Client: My target is a bacterial peptidyl-prolyl cis-trans isomerase: MNLEPPKGNLDTSKTYKAKIDTEKGEIVIHLYSDQTPITCENFINLAKAGYYDGTTFHRVIPGFMVQGGDPTGTGAGGPGYQFGDEFVSSLKHDSEGILSMANAGPETNGSQFFITHGPTPHLDGAHTVFGKVVSGMDVVLSIRERDPMSDPNPGDTINSISIEEK

The starting design is an 89-residue minibinder: MSEEERRKILKKRLEKYYKPLEKYKKLIEEENSKKYKKIFLGIAEDVIENFGKNFDDELKEIFEKLREKLSEENVEEIFELIEEAIEKL

How does it sit?

Consultant: On binder helix 1, L10 and R13 rest against target P106, and R13 also reaches A126. Binder K16, Y17 and P20 surround target H122, with K16 hydrogen-bonding to the backbone of D124. On helix 2, I39 and I43 cover target F64, while G42, E45 and D46 engage target R59, and K38 pairs with target E145. All structures and outcomes here are computed rather than measured.

Client: How does the binder with R13L and E15K compare with the start?

Consultant: It probably matches it. R13 lies against target P106 and A126, which leucine only grazes, and position 15 makes no lasting contact either way. Arginine seems replaceable in this pairing. The start remains the parent sequence, the best design so far and the base for further edits.

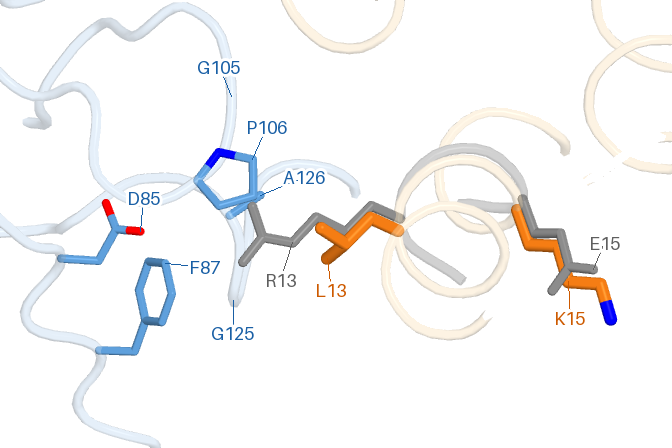
R13L and E15K, with old side chains gray, new ones orange and target residues, including P106 and A126, blue. In every panel, a dashed line is a polar contact in that particular model; a bond that most other predictions lack is treated as absent in the text.

Client: Would E49N compromise the binder's hold?

Consultant: Unlikely; the predicted hold tightens. Both side chains on helix 2 only brush target N103 and A104, but binder E45 no longer sits near the like-charged target D147. Reduced repulsion may explain the gain. E49N joins the parent sequence.

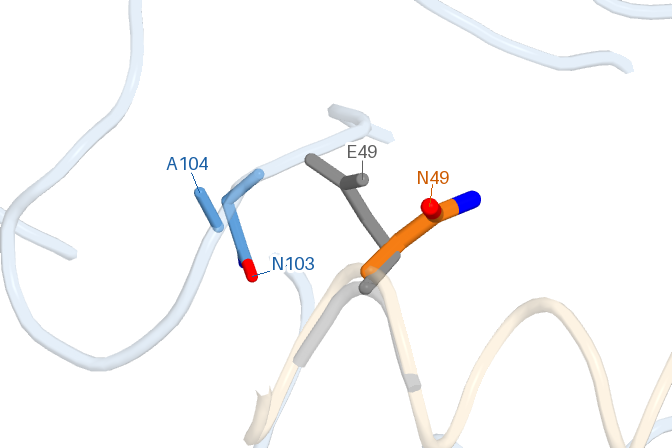
E49N beside target N103 and A104.

Client: Is F51D likely to gain or lose affinity?

Consultant: It is predicted to lose a great deal. F51, on helix 2, has no stable target contact, yet with aspartate the binder cannot be placed reliably. The ring may support the binder's own core, where a charge would be costly.

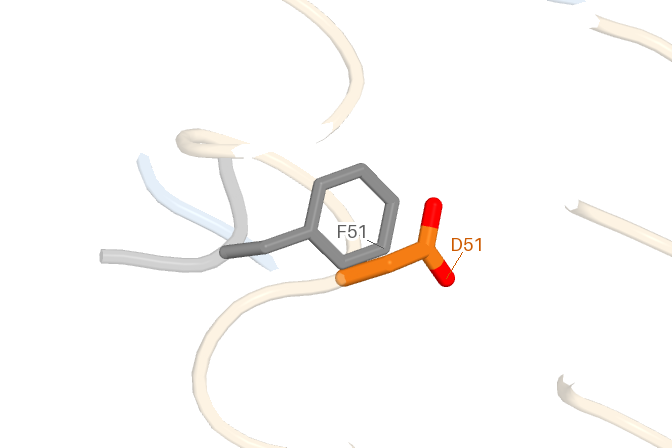
F51D, with no target residue close enough to draw.

Client: Frankly, is N50L with F51D bad news for binding?

Consultant: Yes, predicted binding suffers badly. Binder N50 hydrogen-bonds to target H127, which leucine cannot do, and binder L10 leaves target P106. Since F51D alone is so damaging, N50L need not share the blame.

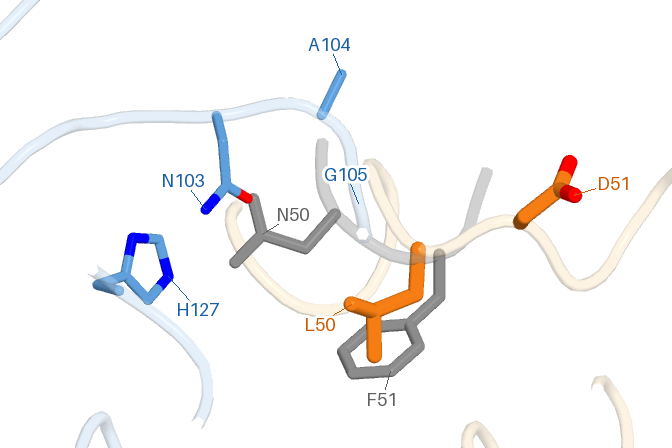
N50L and F51D with target N103, A104, G105 and H127.

Client: Tell me whether Y17F affects binding.

Consultant: It seems to: modelled binding weakens sharply. The ring keeps target H122 and adds L123, but binder L10 loses target P106, binder R13 loses target A126, and binder E73 nears the like-charged target D147. The missing hydroxyl may help position helix 1.

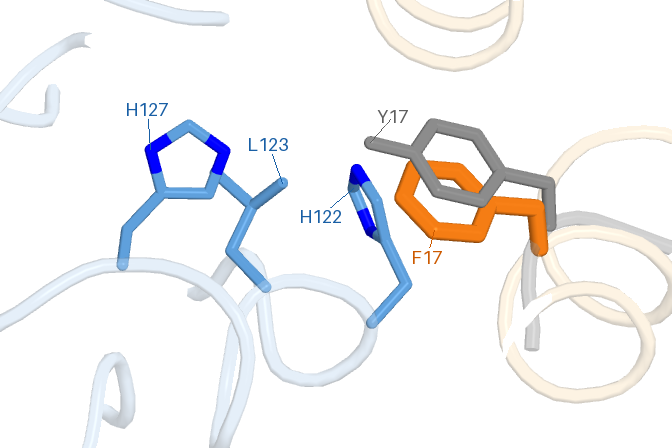
Y17F beside target H122, L123 and H127.

Client: In the model, does R13K tighten or loosen the complex?

Consultant: It loosens the modelled complex greatly. In this parent sequence, R13 forms a salt bridge with target D85 and lies against F87, P106 and A126. Lysine yields no dependable placement, so charge alone seems insufficient. The contacts don't explain why leucine is tolerated in the earlier pair.

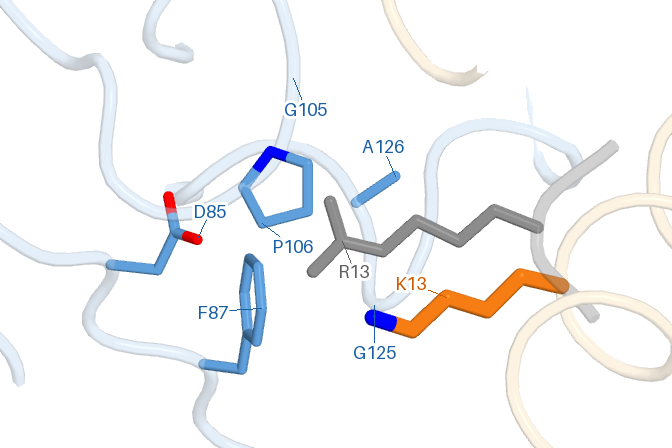
R13K with target D85, F87, P106 and A126.

Client: Evaluate I9M with N49I against the parent sequence.

Consultant: This design probably outperforms it. On helix 1, I9 scarcely reaches target P106, whereas the longer methionine settles against its nonpolar ring. Binder position 49 still skims target N103 and A104. The methionine contact is a plausible cause, though the edits are not separated here. Both carry forward.

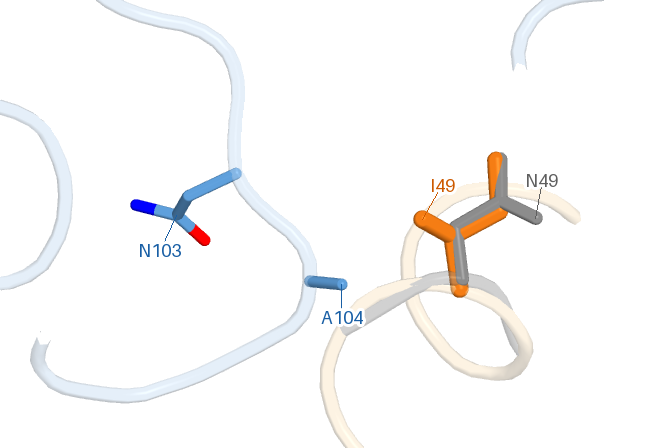
N49I beside target N103 and A104.

Client: Would F51D with E64K compromise the hold?

Consultant: Yes, the expected hold is far weaker. Neither position 51 nor position 64, on helix 3, engages the target before or after. Yet binder L10 and R13 lose target P106 and A126 respectively, suggesting a disturbance passed through the fold.

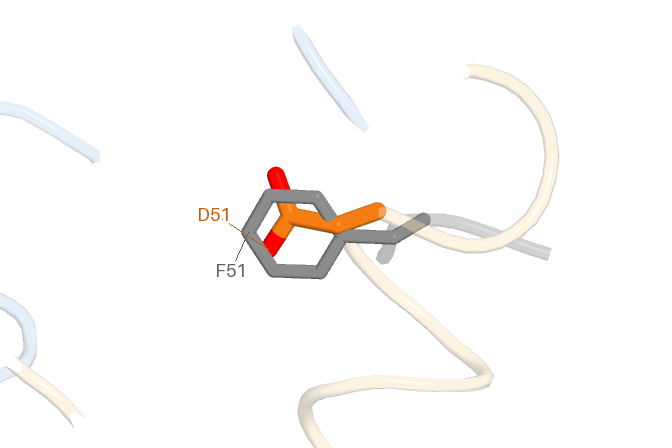
F51D, with no target residue within drawing range.

Client: Does L10Y with F51D gain or lose affinity?

Consultant: Predicted affinity drops steeply. Tyrosine keeps leucine's contact with target P106, and binder N50 gains a backbone hydrogen bond to target G105. Position 51 stays off the interface, so the contacts don't account for the drop, but F51D is the likely cause.

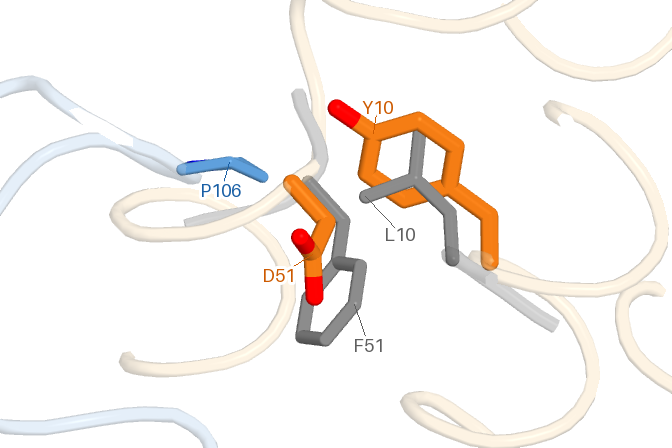
L10Y and F51D with target P106.

Client: Is L10Y with N50L bad news?

Consultant: No, the prediction is neutral. Binder Y10 still meets target P106, while position 50 trades its hydrogen bond to target H127 for contact with N103 and A104. Binder K53 gains a bond to the backbone of target A104, and binder I43 loses target H122. These shifts may cancel, and neither edit is kept.

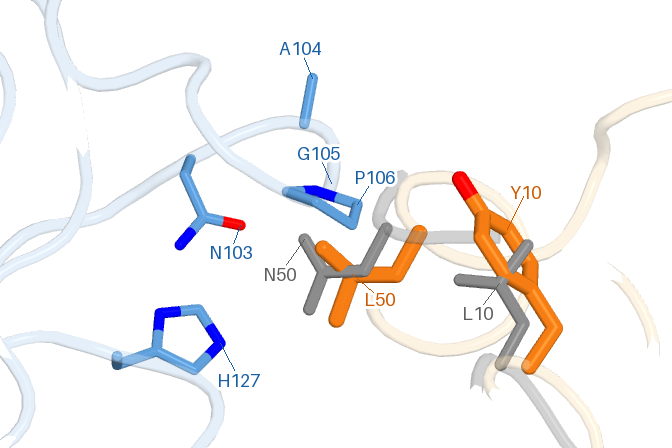
N50L and L10Y with target N103, A104, P106 and H127.

Client: Does F51D alone affect binding in the current parent sequence?

Consultant: It seems to: computed binding is much weaker. Neither side chain holds the target, but binder L10 and R13 again part from target P106 and A126. That fits a structural role for phenylalanine.

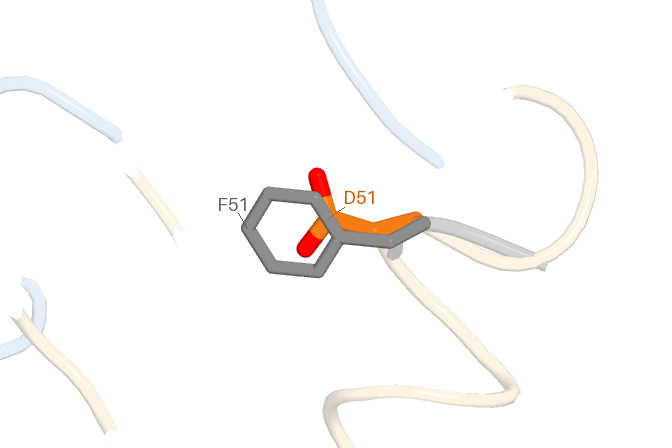
F51D, with no target residue near enough to show.

Client: Does Y17D tighten or loosen the complex?

Consultant: It loosens the modelled complex. Tyrosine's ring lies against target H122, which the short, charged aspartate hardly reaches. Binder N50 switches its hydrogen bond from target H127 to G105, and binder M1 meets target P106. Losing the ring plausibly hurts, though the contacts leave unclear why phenylalanine costs more.

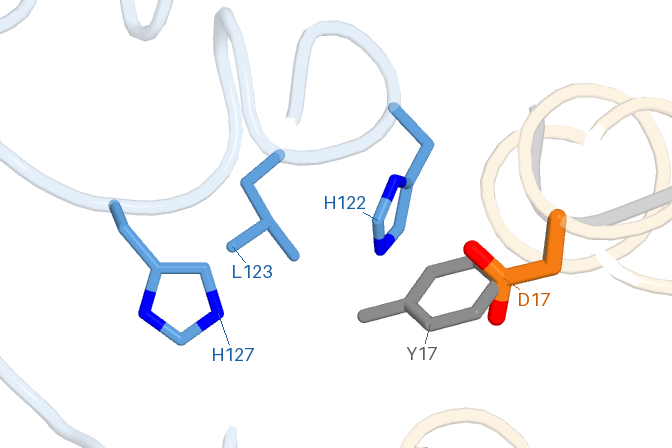
Y17D beside target H122, L123 and H127.

Client: How does K23E compare with the parent sequence?

Consultant: It probably matches it. Neither side chain at this helix 1 position keeps in touch with the target, which may be why reversing the charge matters little. The parent sequence stays.

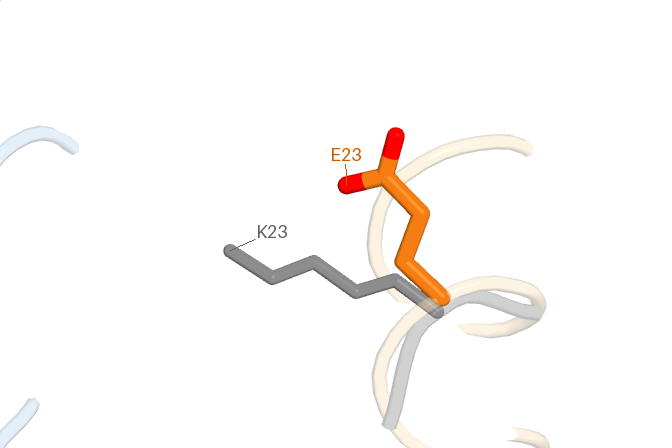
K23E, with no target residue close enough to draw.

Client: Would I82V compromise the hold?

Consultant: Unlikely; the predicted hold stays about the same. Both residues sit off the interface on helix 4, and the smaller valine remains branched and hydrophobic. The edit is not kept.

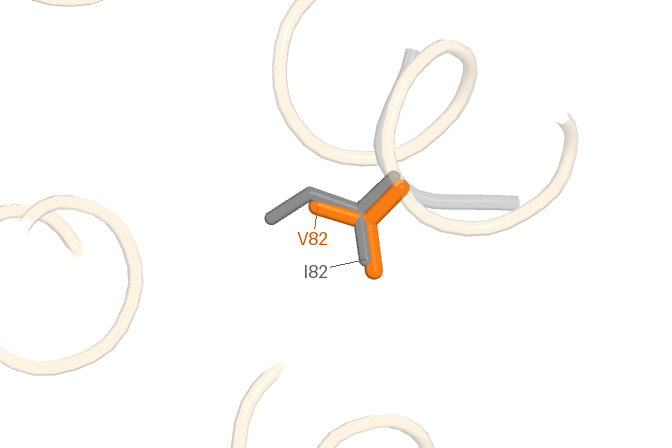
I82V, with no target residue within drawing range.

Client: Is M9A likely to gain or lose affinity?

Consultant: It is expected to lose affinity. Alanine gives up methionine's contact with target P106, and binder L10 and R13 also lose target P106 and A126. A long side chain here appears to steady this stretch of helix 1.

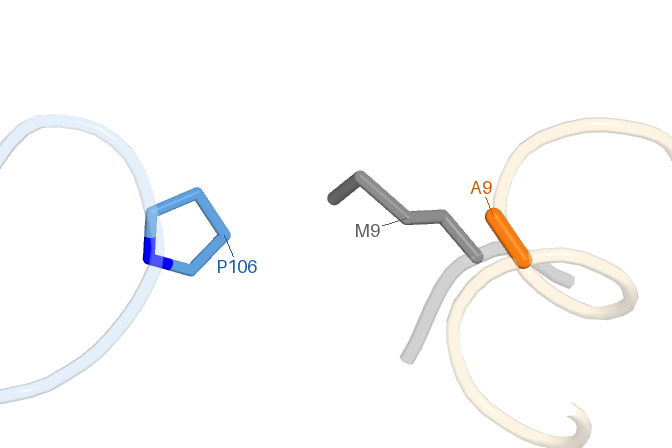
M9A beside target P106.

Client: Plainly, is N50Y bad news?

Consultant: No, predicted binding is about level. Tyrosine gives up the hydrogen bond to target H127 and spreads over N103, G105, P106 and A126, while binder R13 gains hydrogen bonds to the target backbone. However, binder M9 and L10 leave target P106, and binder K16 loses its bond to target D124. It looks like an even trade, and the parent sequence stands.

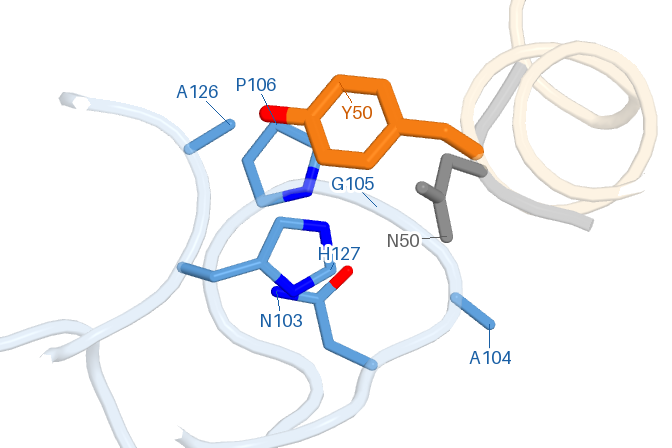
N50Y with target N103, G105, P106, A126 and H127.

Client: On this parent sequence, does N50L with F51D tighten or loosen the complex?

Consultant: It loosens the modelled complex severely. Binder position 50 exchanges target H127 for N103 and A104, position 51 remains off the interface, and binder L10 loses target P106. N50L is tolerated alongside L10Y, which again implicates F51D.

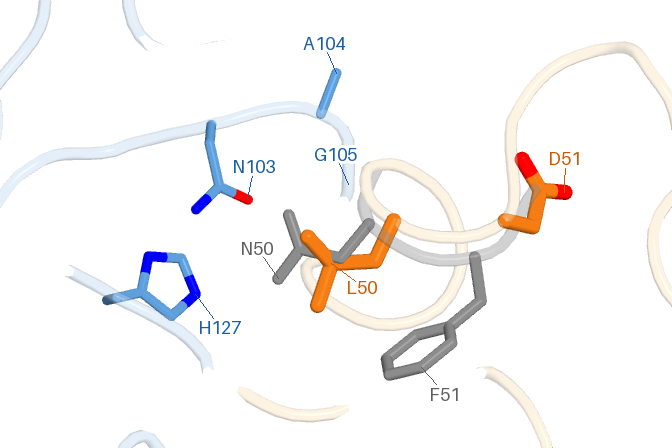
N50L and F51D with target N103, A104, G105 and H127.

Client: Which design is best overall?

Consultant: The one carrying I9M and E49I, the latter reached through E49N. It is predicted to bind better than the start, with a confidently modelled interface. Its sequence is: MSEEERRKMLKKRLEKYYKPLEKYKKLIEEENSKKYKKIFLGIAEDVIINFGKNFDDELKEIFEKLREKLSEENVEEIFELIEEAIEKL

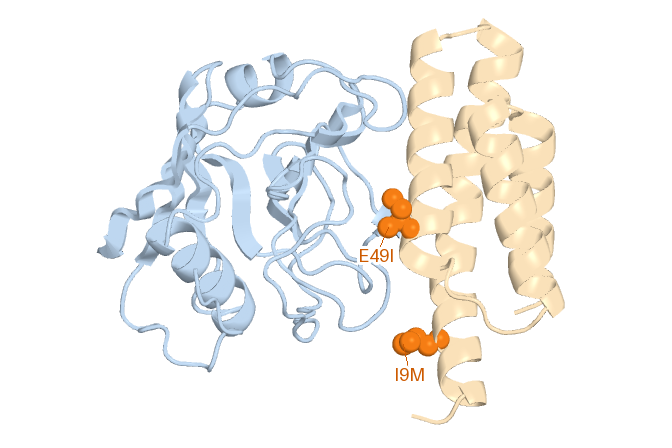
The final complex, with the target pale blue, the binder pale orange and side chains that differ from the start as orange spheres.

Client: What does this target want from a binder?

Consultant: The predictions favor sizeable hydrophobic side chains at binder positions 9 and 10 against target P106, with binder R13 on target A126. Around target H122 they favor tyrosine at binder position 17, flanked by K16 and P20. Position 49 does better uncharged, while position 50 appears to accept either hydrogen bonding or packing.

The rest of the modelled interface is untested by edits: hydrophobic binder I39 and I43 on target F64, acidic binder E45 and D46 plus the G42 backbone at target R59, and basic binder K38 at target E145.

In the binder, the predictions argue against alanine at 9, lysine at 13, and phenylalanine or aspartate at 17. Most consistently, they disfavor aspartate in place of F51, even though that residue makes no lasting contact with the target.